# Changing a nanobody against a putative tRNA methyltransferase

The target was a putative tRNA (adenine(37)-N6)-methyltransferase from Stappiaceae.

Target sequence: MMNTTLRVIGTVRPFAEGFRVTIDKDYAPGLKGLSDFSHAIVVWLAHETDTDGSQHALSFPSPYTASEEAVGVFATRSPQRPNPVCFSIVHLLSVDETKGVITTPFIDTLPDTPVIDIKPYFPASDLVKSASIPRHFGHWPSCYEDSASFDWDAEFR

Starting nanobody, numbered sequentially: QVKLEESGGGSVQAGGSLRLSCAASGHTSNILDMGWFRQVPGKEREGVARIFPETGTTWYADSVRDRFTISQDNAKNTVYLQMNSLKLEDTAIYYCTLQKGYDWFFSRGSAVWGQGTQVTVSS

Predicted structure:
Amino acid sequence: MMNTTLRVIGTVRPFAEGFRVTIDKDYAPGLKGLSDFSHAIVVWLAHETDTDGSQHALSFPSPYTASEEAVGVFATRSPQRPNPVCFSIVHLLSVDETKGVITTPFIDTLPDTPVIDIKPYFPASDLVKSASIPRHFGHWPSCYEDSASFDWDAEFR
Amino acid sequence: QVKLEESGGGSVQAGGSLRLSCAASGHTSNILDMGWFRQVPGKEREGVARIFPETGTTWYADSVRDRFTISQDNAKNTVYLQMNSLKLEDTAIYYCTLQKGYDWFFSRGSAVWGQGTQVTVSS
């Protein structure tokens, strides 16, 4: 088994009006050009749910209210997984390349969550118009913008 | 759904204090954070204070830092905003907000807003 070192490049820190993704000084030059995009993909570690990876469950008995079936971890977005690598699409409100600070209204992380990568959102690679999901999720919103008004409390056990 | 019940507003002279409260009811699982925004009529709303209940971590706007304190009572799903040394420029409608987070599916999040509580500071 190969071990690979990932570098933490920044941190998610909330503030009164939203969230800041603060990129360490050494990596801030990598933000050049990002402000021309409306959205980015922030890759982060769910480090606070991390347990010994050899002991992580690989399936969950019935995580969704829409199904009684057990689901393998890789068919979920749960942070409880062998490598707790997560990602979020975020709206870029501002990118300060000099200070290394990105502002977004929302990212579903706890304070001080480590960031390991950022990629711009490209519709040409990241949007699949004909994607399908299991039929029991057929009532879920079909796009990012519609998810904010959906009753997610009813969907998870 | 989650509902927010706000209370504690009113009128006070400059230098005085008020305490706002915001109680969440209904589906109160998966709360990521709670806090307040405020709005002066004719201006954009601005964030005031915010708390993450799971960790107790707090944040404040620079204009209220050291004067306002946000705190929580997790047994009642309630947050409080203690506003001390109030200034004329603190006059606004204060809106409690609540944001959800979910372990099984990273959503873009959704904010629930209270109806607003008037705070008026006079000289």

All structures and binding outcomes described here were computed rather than measured.

## Y102->V/F106->I

The first mutant, Y102->V/F106->I in the binder's CDR3, was predicted to bind more weakly than the starting design. The tyrosine had rested against target W152, D153 and F156 and hydrogen-bonded to D153. Valine kept only W152 and a backbone hydrogen bond to target D108. I106 reached W152 too, apparently without making up the loss.

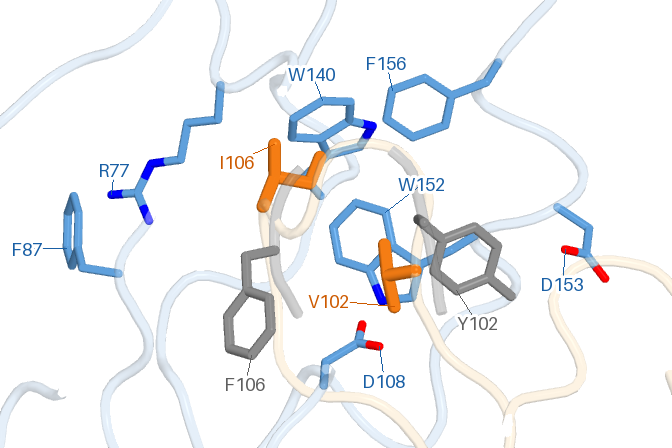
Binder Y102->V/F106->I, with old side chains gray, new ones orange, and target residues including D108, W152, D153 and F156 blue. In every panel, a dashed line is a polar contact in that particular model; some don't hold up in repeat predictions, and the text doesn't count them.

## E54->I/Y102->V

Pairing E54->I in CDR2 with Y102->V was also computed to be unfavorable. Isoleucine touched target L110 just as glutamate had, while valine again gave up target D153 and F156. That made the missing tyrosine the likely cause, although it was never changed alone.

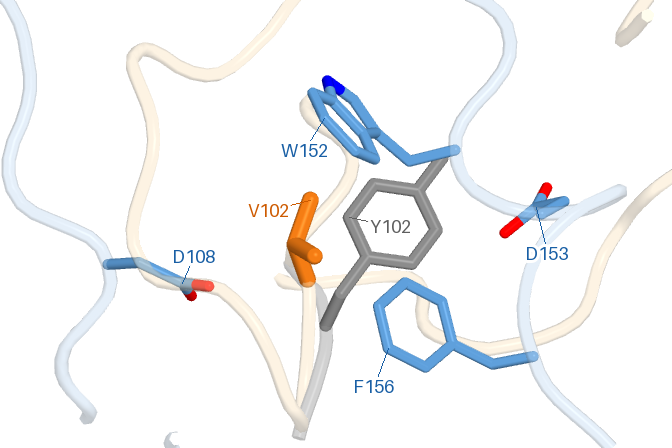
Binder Y102->V beside target D108, W152, D153 and F156.

## W104->G

With W104->G in CDR3, the nanobody was predicted to bind more tightly, and this mutant became the current lead. Tryptophan had lain against target F60, P63, S78 and F156. Glycine surrendered all of that, but its backbone hydrogen-bonded with target D108, including main chain to main chain. Removing the bulky ring probably let the loop settle close enough to pair this way.

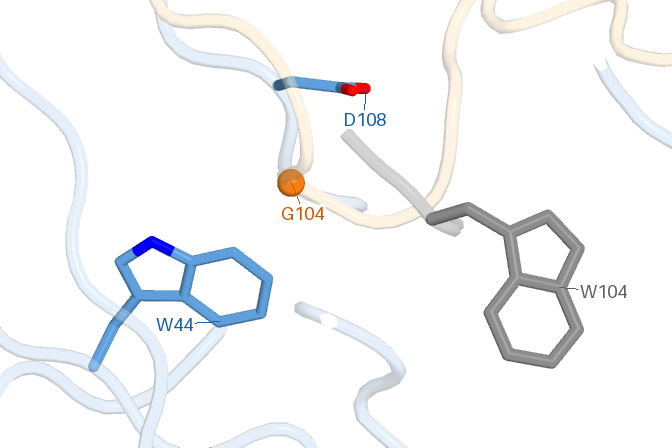
W104->G near target W44 and D108, with the old binder laid onto the new pose.

## H27->Y/F106->W

Next came H27->Y/F106->W, predicted to bind far more weakly than the current lead. In CDR1, either ring at position 27 met target D153. At binder position 106, tryptophan kept target W152 and traded target F156 for the target's own F106. The larger ring may have fitted poorly, but these contacts did not explain so large a drop.

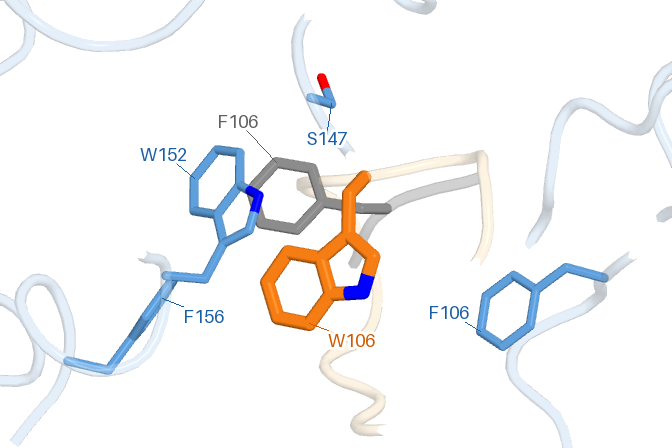
Binder F106->W among target F106, S147, W152 and F156.

## S110->P

The CDR3 change S110->P was computed to be unfavorable. Serine had sat against target A148 and hydrogen-bonded to its backbone, whereas proline only grazed it. Proline cannot donate a hydrogen bond and also stiffens a loop, and either property could have mattered.

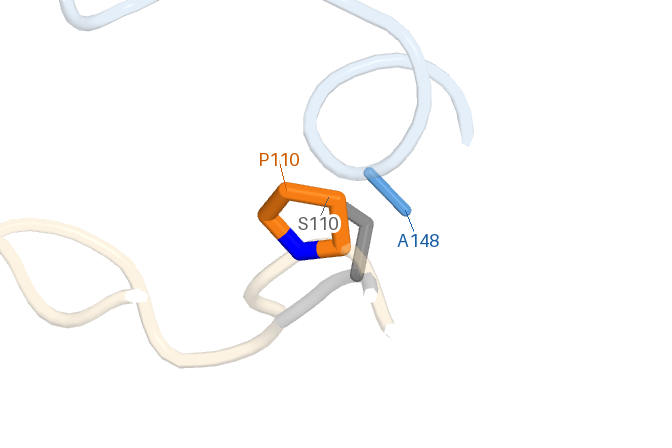
Binder S110->P next to target A148.

## G104->S

Back at position 104, G104->S weakened predicted binding. Serine added contact with target W44 and retained some backbone hydrogen bonding to target D108, but the pairing between the main chains disappeared. Even a small side chain seemed to disturb that close approach.

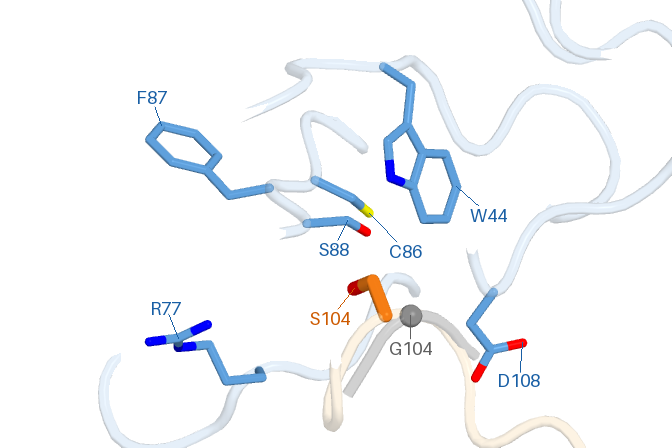
Binder G104->S with target W44, R77, F87 and D108.

## T57->Y

In CDR2, T57->Y was computed to be favorable and joined G104 in the current lead. Threonine had reached only target P111, while tyrosine spanned target P14 and P111. Aromatic rings stack well against prolines, which plausibly explained the gain. Nearby, binder R50 moved a hydrogen bond from the backbone of target F15 to that of A16.

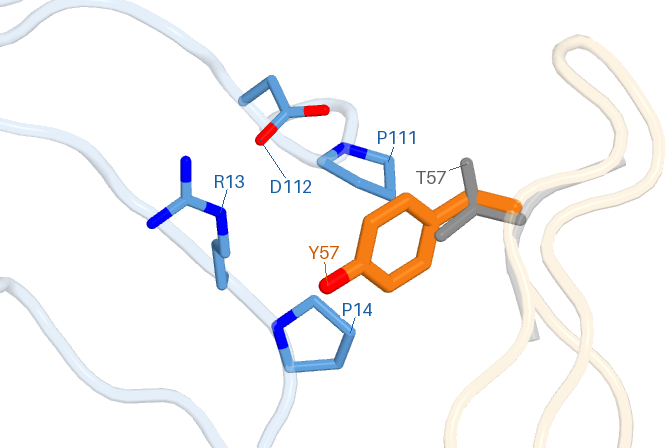
Binder T57->Y beside target R13, P14, P111 and D112.

## W59->L/F106->Y

The mutant W59->L/F106->Y was predicted to bind more tightly, and both changes were carried forward. In CDR2, leucine covered target P14, F15 and A16 as tryptophan had, and binder R50 gained contact with target A16 and F19 while its hydrogen bond returned to F15.

Binder Y106 kept the phenylalanine's contacts with target F106, S147 and W152, and also reached target A148, hydrogen-bonding to its backbone. The added hydroxyl offered an appealing explanation, but the contributions of the two changes were not separated.

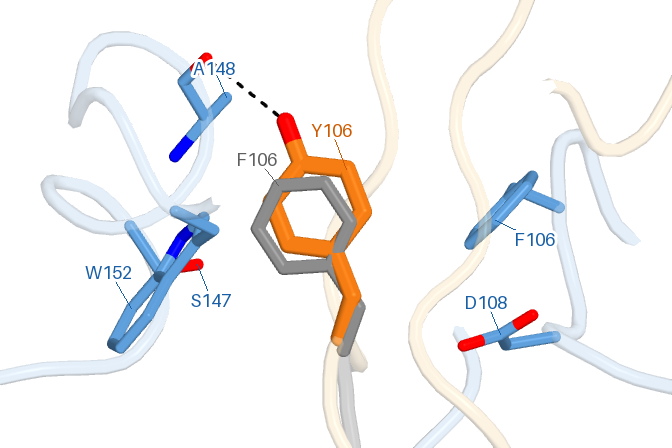
Binder F106->Y among target F106, S147, A148 and W152.

## G104->H

G104->H gave a nanobody predicted to bind more weakly than the current lead. Histidine touched target W44, R77, S78 and P79, yet lost the main-chain pairing with target D108, as serine had. Binder Y106 also lost its hold on target F106 and A148. The new contacts apparently came at the expense of the loop's seating.

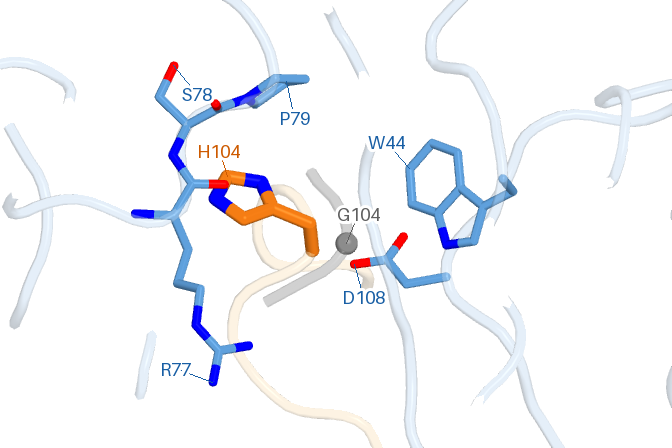
Binder G104->H with target W44, R77, S78, P79 and D108.

## G101->S

At another CDR3 glycine, G101->S left predicted binding about the same, and it was not kept. Serine hydrogen-bonded to target D108, which glycine had only brushed, but binder R108 lost its interactions with target E145. Gain and loss may have cancelled.

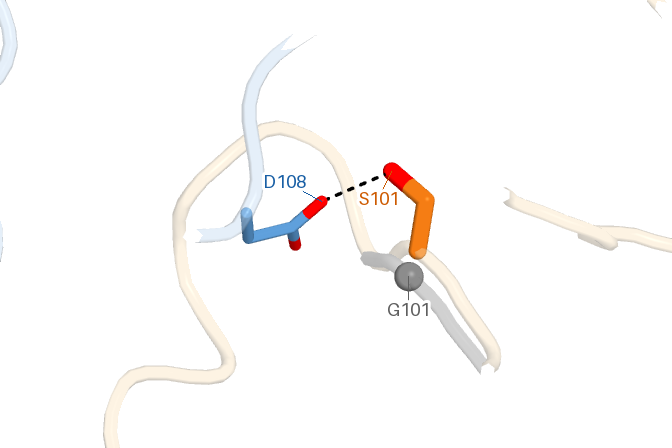
Binder G101->S next to target D108.

## L32->V/T55->V

Together, L32->V/T55->V were computed to be strongly unfavorable. In CDR1, leucine had leaned on target F106, which the shorter valine no longer reached. In CDR2, threonine had rested on target L110, where valine made only glancing contact. Binder Y106 and S107 also let go of target A148 and Y144, respectively. These conservative-looking changes seemed to loosen several hydrophobic contacts, though neither could be blamed alone.

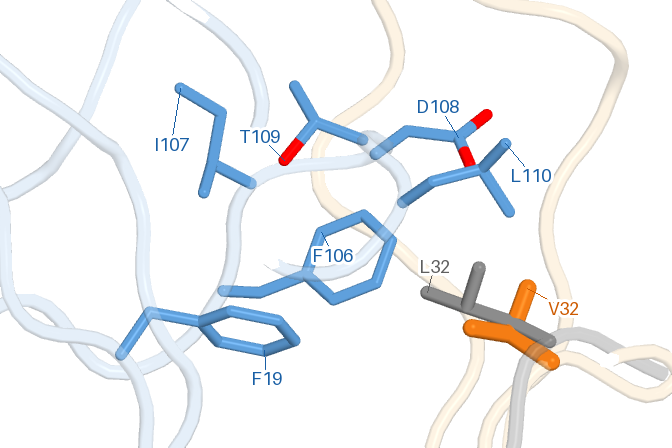
Binder L32->V near target F19, F106, D108 and L110.

## L59->V

L59->V was computed to be roughly neutral, so leucine stayed. Valine held target P14 and F15 but lost A16, while the backbones of binder F105 and Y106 gained hydrogen bonds to target D108. Position 59 appeared to tolerate a smaller hydrophobic residue.

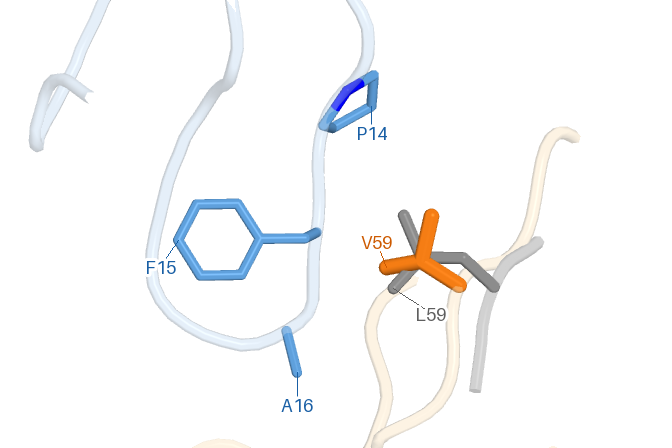
Binder L59->V beside target P14, F15 and A16.

## S29->G

Predicted binding hardly moved with S29->G in CDR1, and the current lead stood. Both residues merely skimmed target D153, suggesting that this side chain contributed little. Binder S107 picked up a hydrogen bond to the backbone of target I89, without evident benefit.

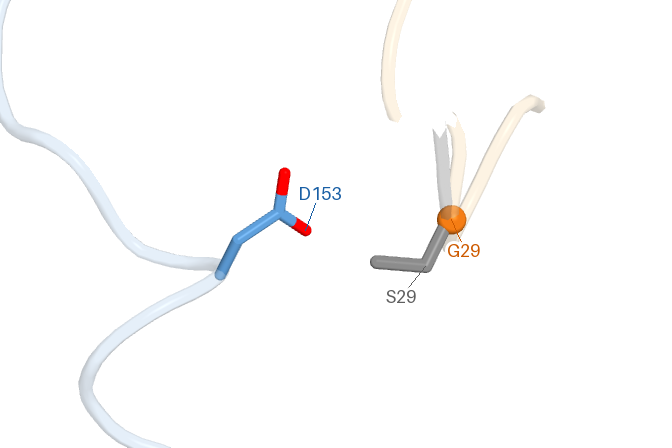
Binder S29->G near target D153.

## D33->Y/G104->H

The combination D33->Y/G104->H was predicted to bind far more weakly. In CDR1, neither residue at position 33 did more than graze target F19. Histidine lost glycine's hydrogen bonds to target D108, and the whole nanobody shifted, detaching its framework residues F37 and G47 from target E17. G104->H alone had cost less, so the tyrosine probably added to the damage.

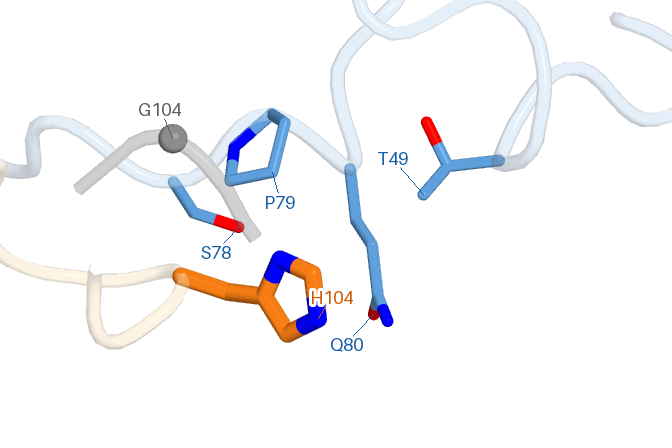
G104->H near target T49, S78, P79 and Q80, with the old binder laid onto the new pose.

## S107->G

The CDR3 mutant S107->G was predicted to bind about as tightly as the current lead and was set aside. Serine's contact with target Y144 faded, and binder Y106 lost target F106 and A148, hydrogen bond included. The contacts did not explain the neutral result, which cautioned against treating that hydrogen bond as essential.

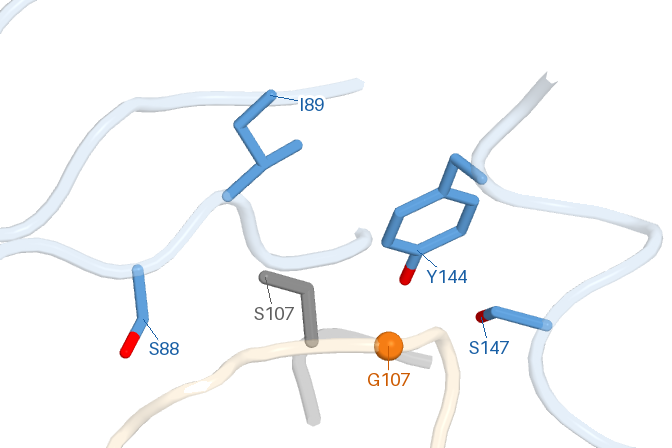
Binder S107->G with target S88, I89, Y144 and S147.

## Y57->I/D103->S

Y57->I/D103->S was computed to be unfavorable. Isoleucine kept target P111 but lost P14, undoing the tyrosine's bridge. In CDR3, serine stayed against target P79 and added a backbone hydrogen bond to target D108. Elsewhere, binder E54 came close to the like-charged target E48. The lost bridge and this repulsion were both plausible causes, with neither change tested alone.

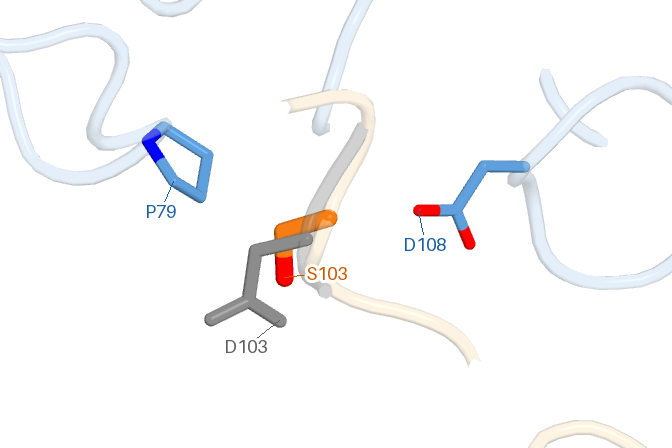
Binder D103->S beside target P79 and D108.

## T57->Y/W59->L/W104->G/F106->Y

The best design overall carried T57->Y/W59->L/W104->G/F106->Y. It was predicted to bind far more tightly than the starting nanobody, and its interface was modelled with confidence.

Final sequence: QVKLEESGGGSVQAGGSLRLSCAASGHTSNILDMGWFRQVPGKEREGVARIFPETGYTLYADSVRDRFTISQDNAKNTVYLQMNSLKLEDTAIYYCTLQKGYDGFYSRGSAVWGQGTQVTVSS

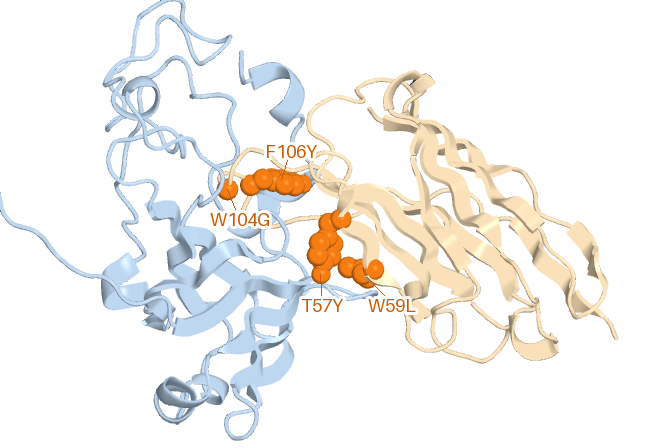
The final complex, with the target pale blue, the binder pale orange, and side chains that differ from the start as orange spheres.

So what did this target want from a binder? In CDR3, the predictions favored glycine at 104, with its backbone paired to target D108. Around it they favored aromatic residues: tyrosine at 102 against target W152, D153 and F156, and, less certainly, tyrosine at 106 between target F106 and W152. Binder F105 against target W140 and W152, and the salt bridge from binder K100 to target D153, were also part of the interface but went untested.

Outside CDR3, the predictions favored an aromatic ring at 57 across target P14 and P111, a modest hydrophobic residue at 59, and keeping the binder's L32 and T55. Binder R50, F52, F37 and G47, never varied, held the target stretch from P14 to F19.

The changes to avoid, by these predictions, were a side chain at binder position 104 and proline at 110. On the less direct evidence of paired changes, so were valine at 102, tryptophan at 106 and tyrosine at 33.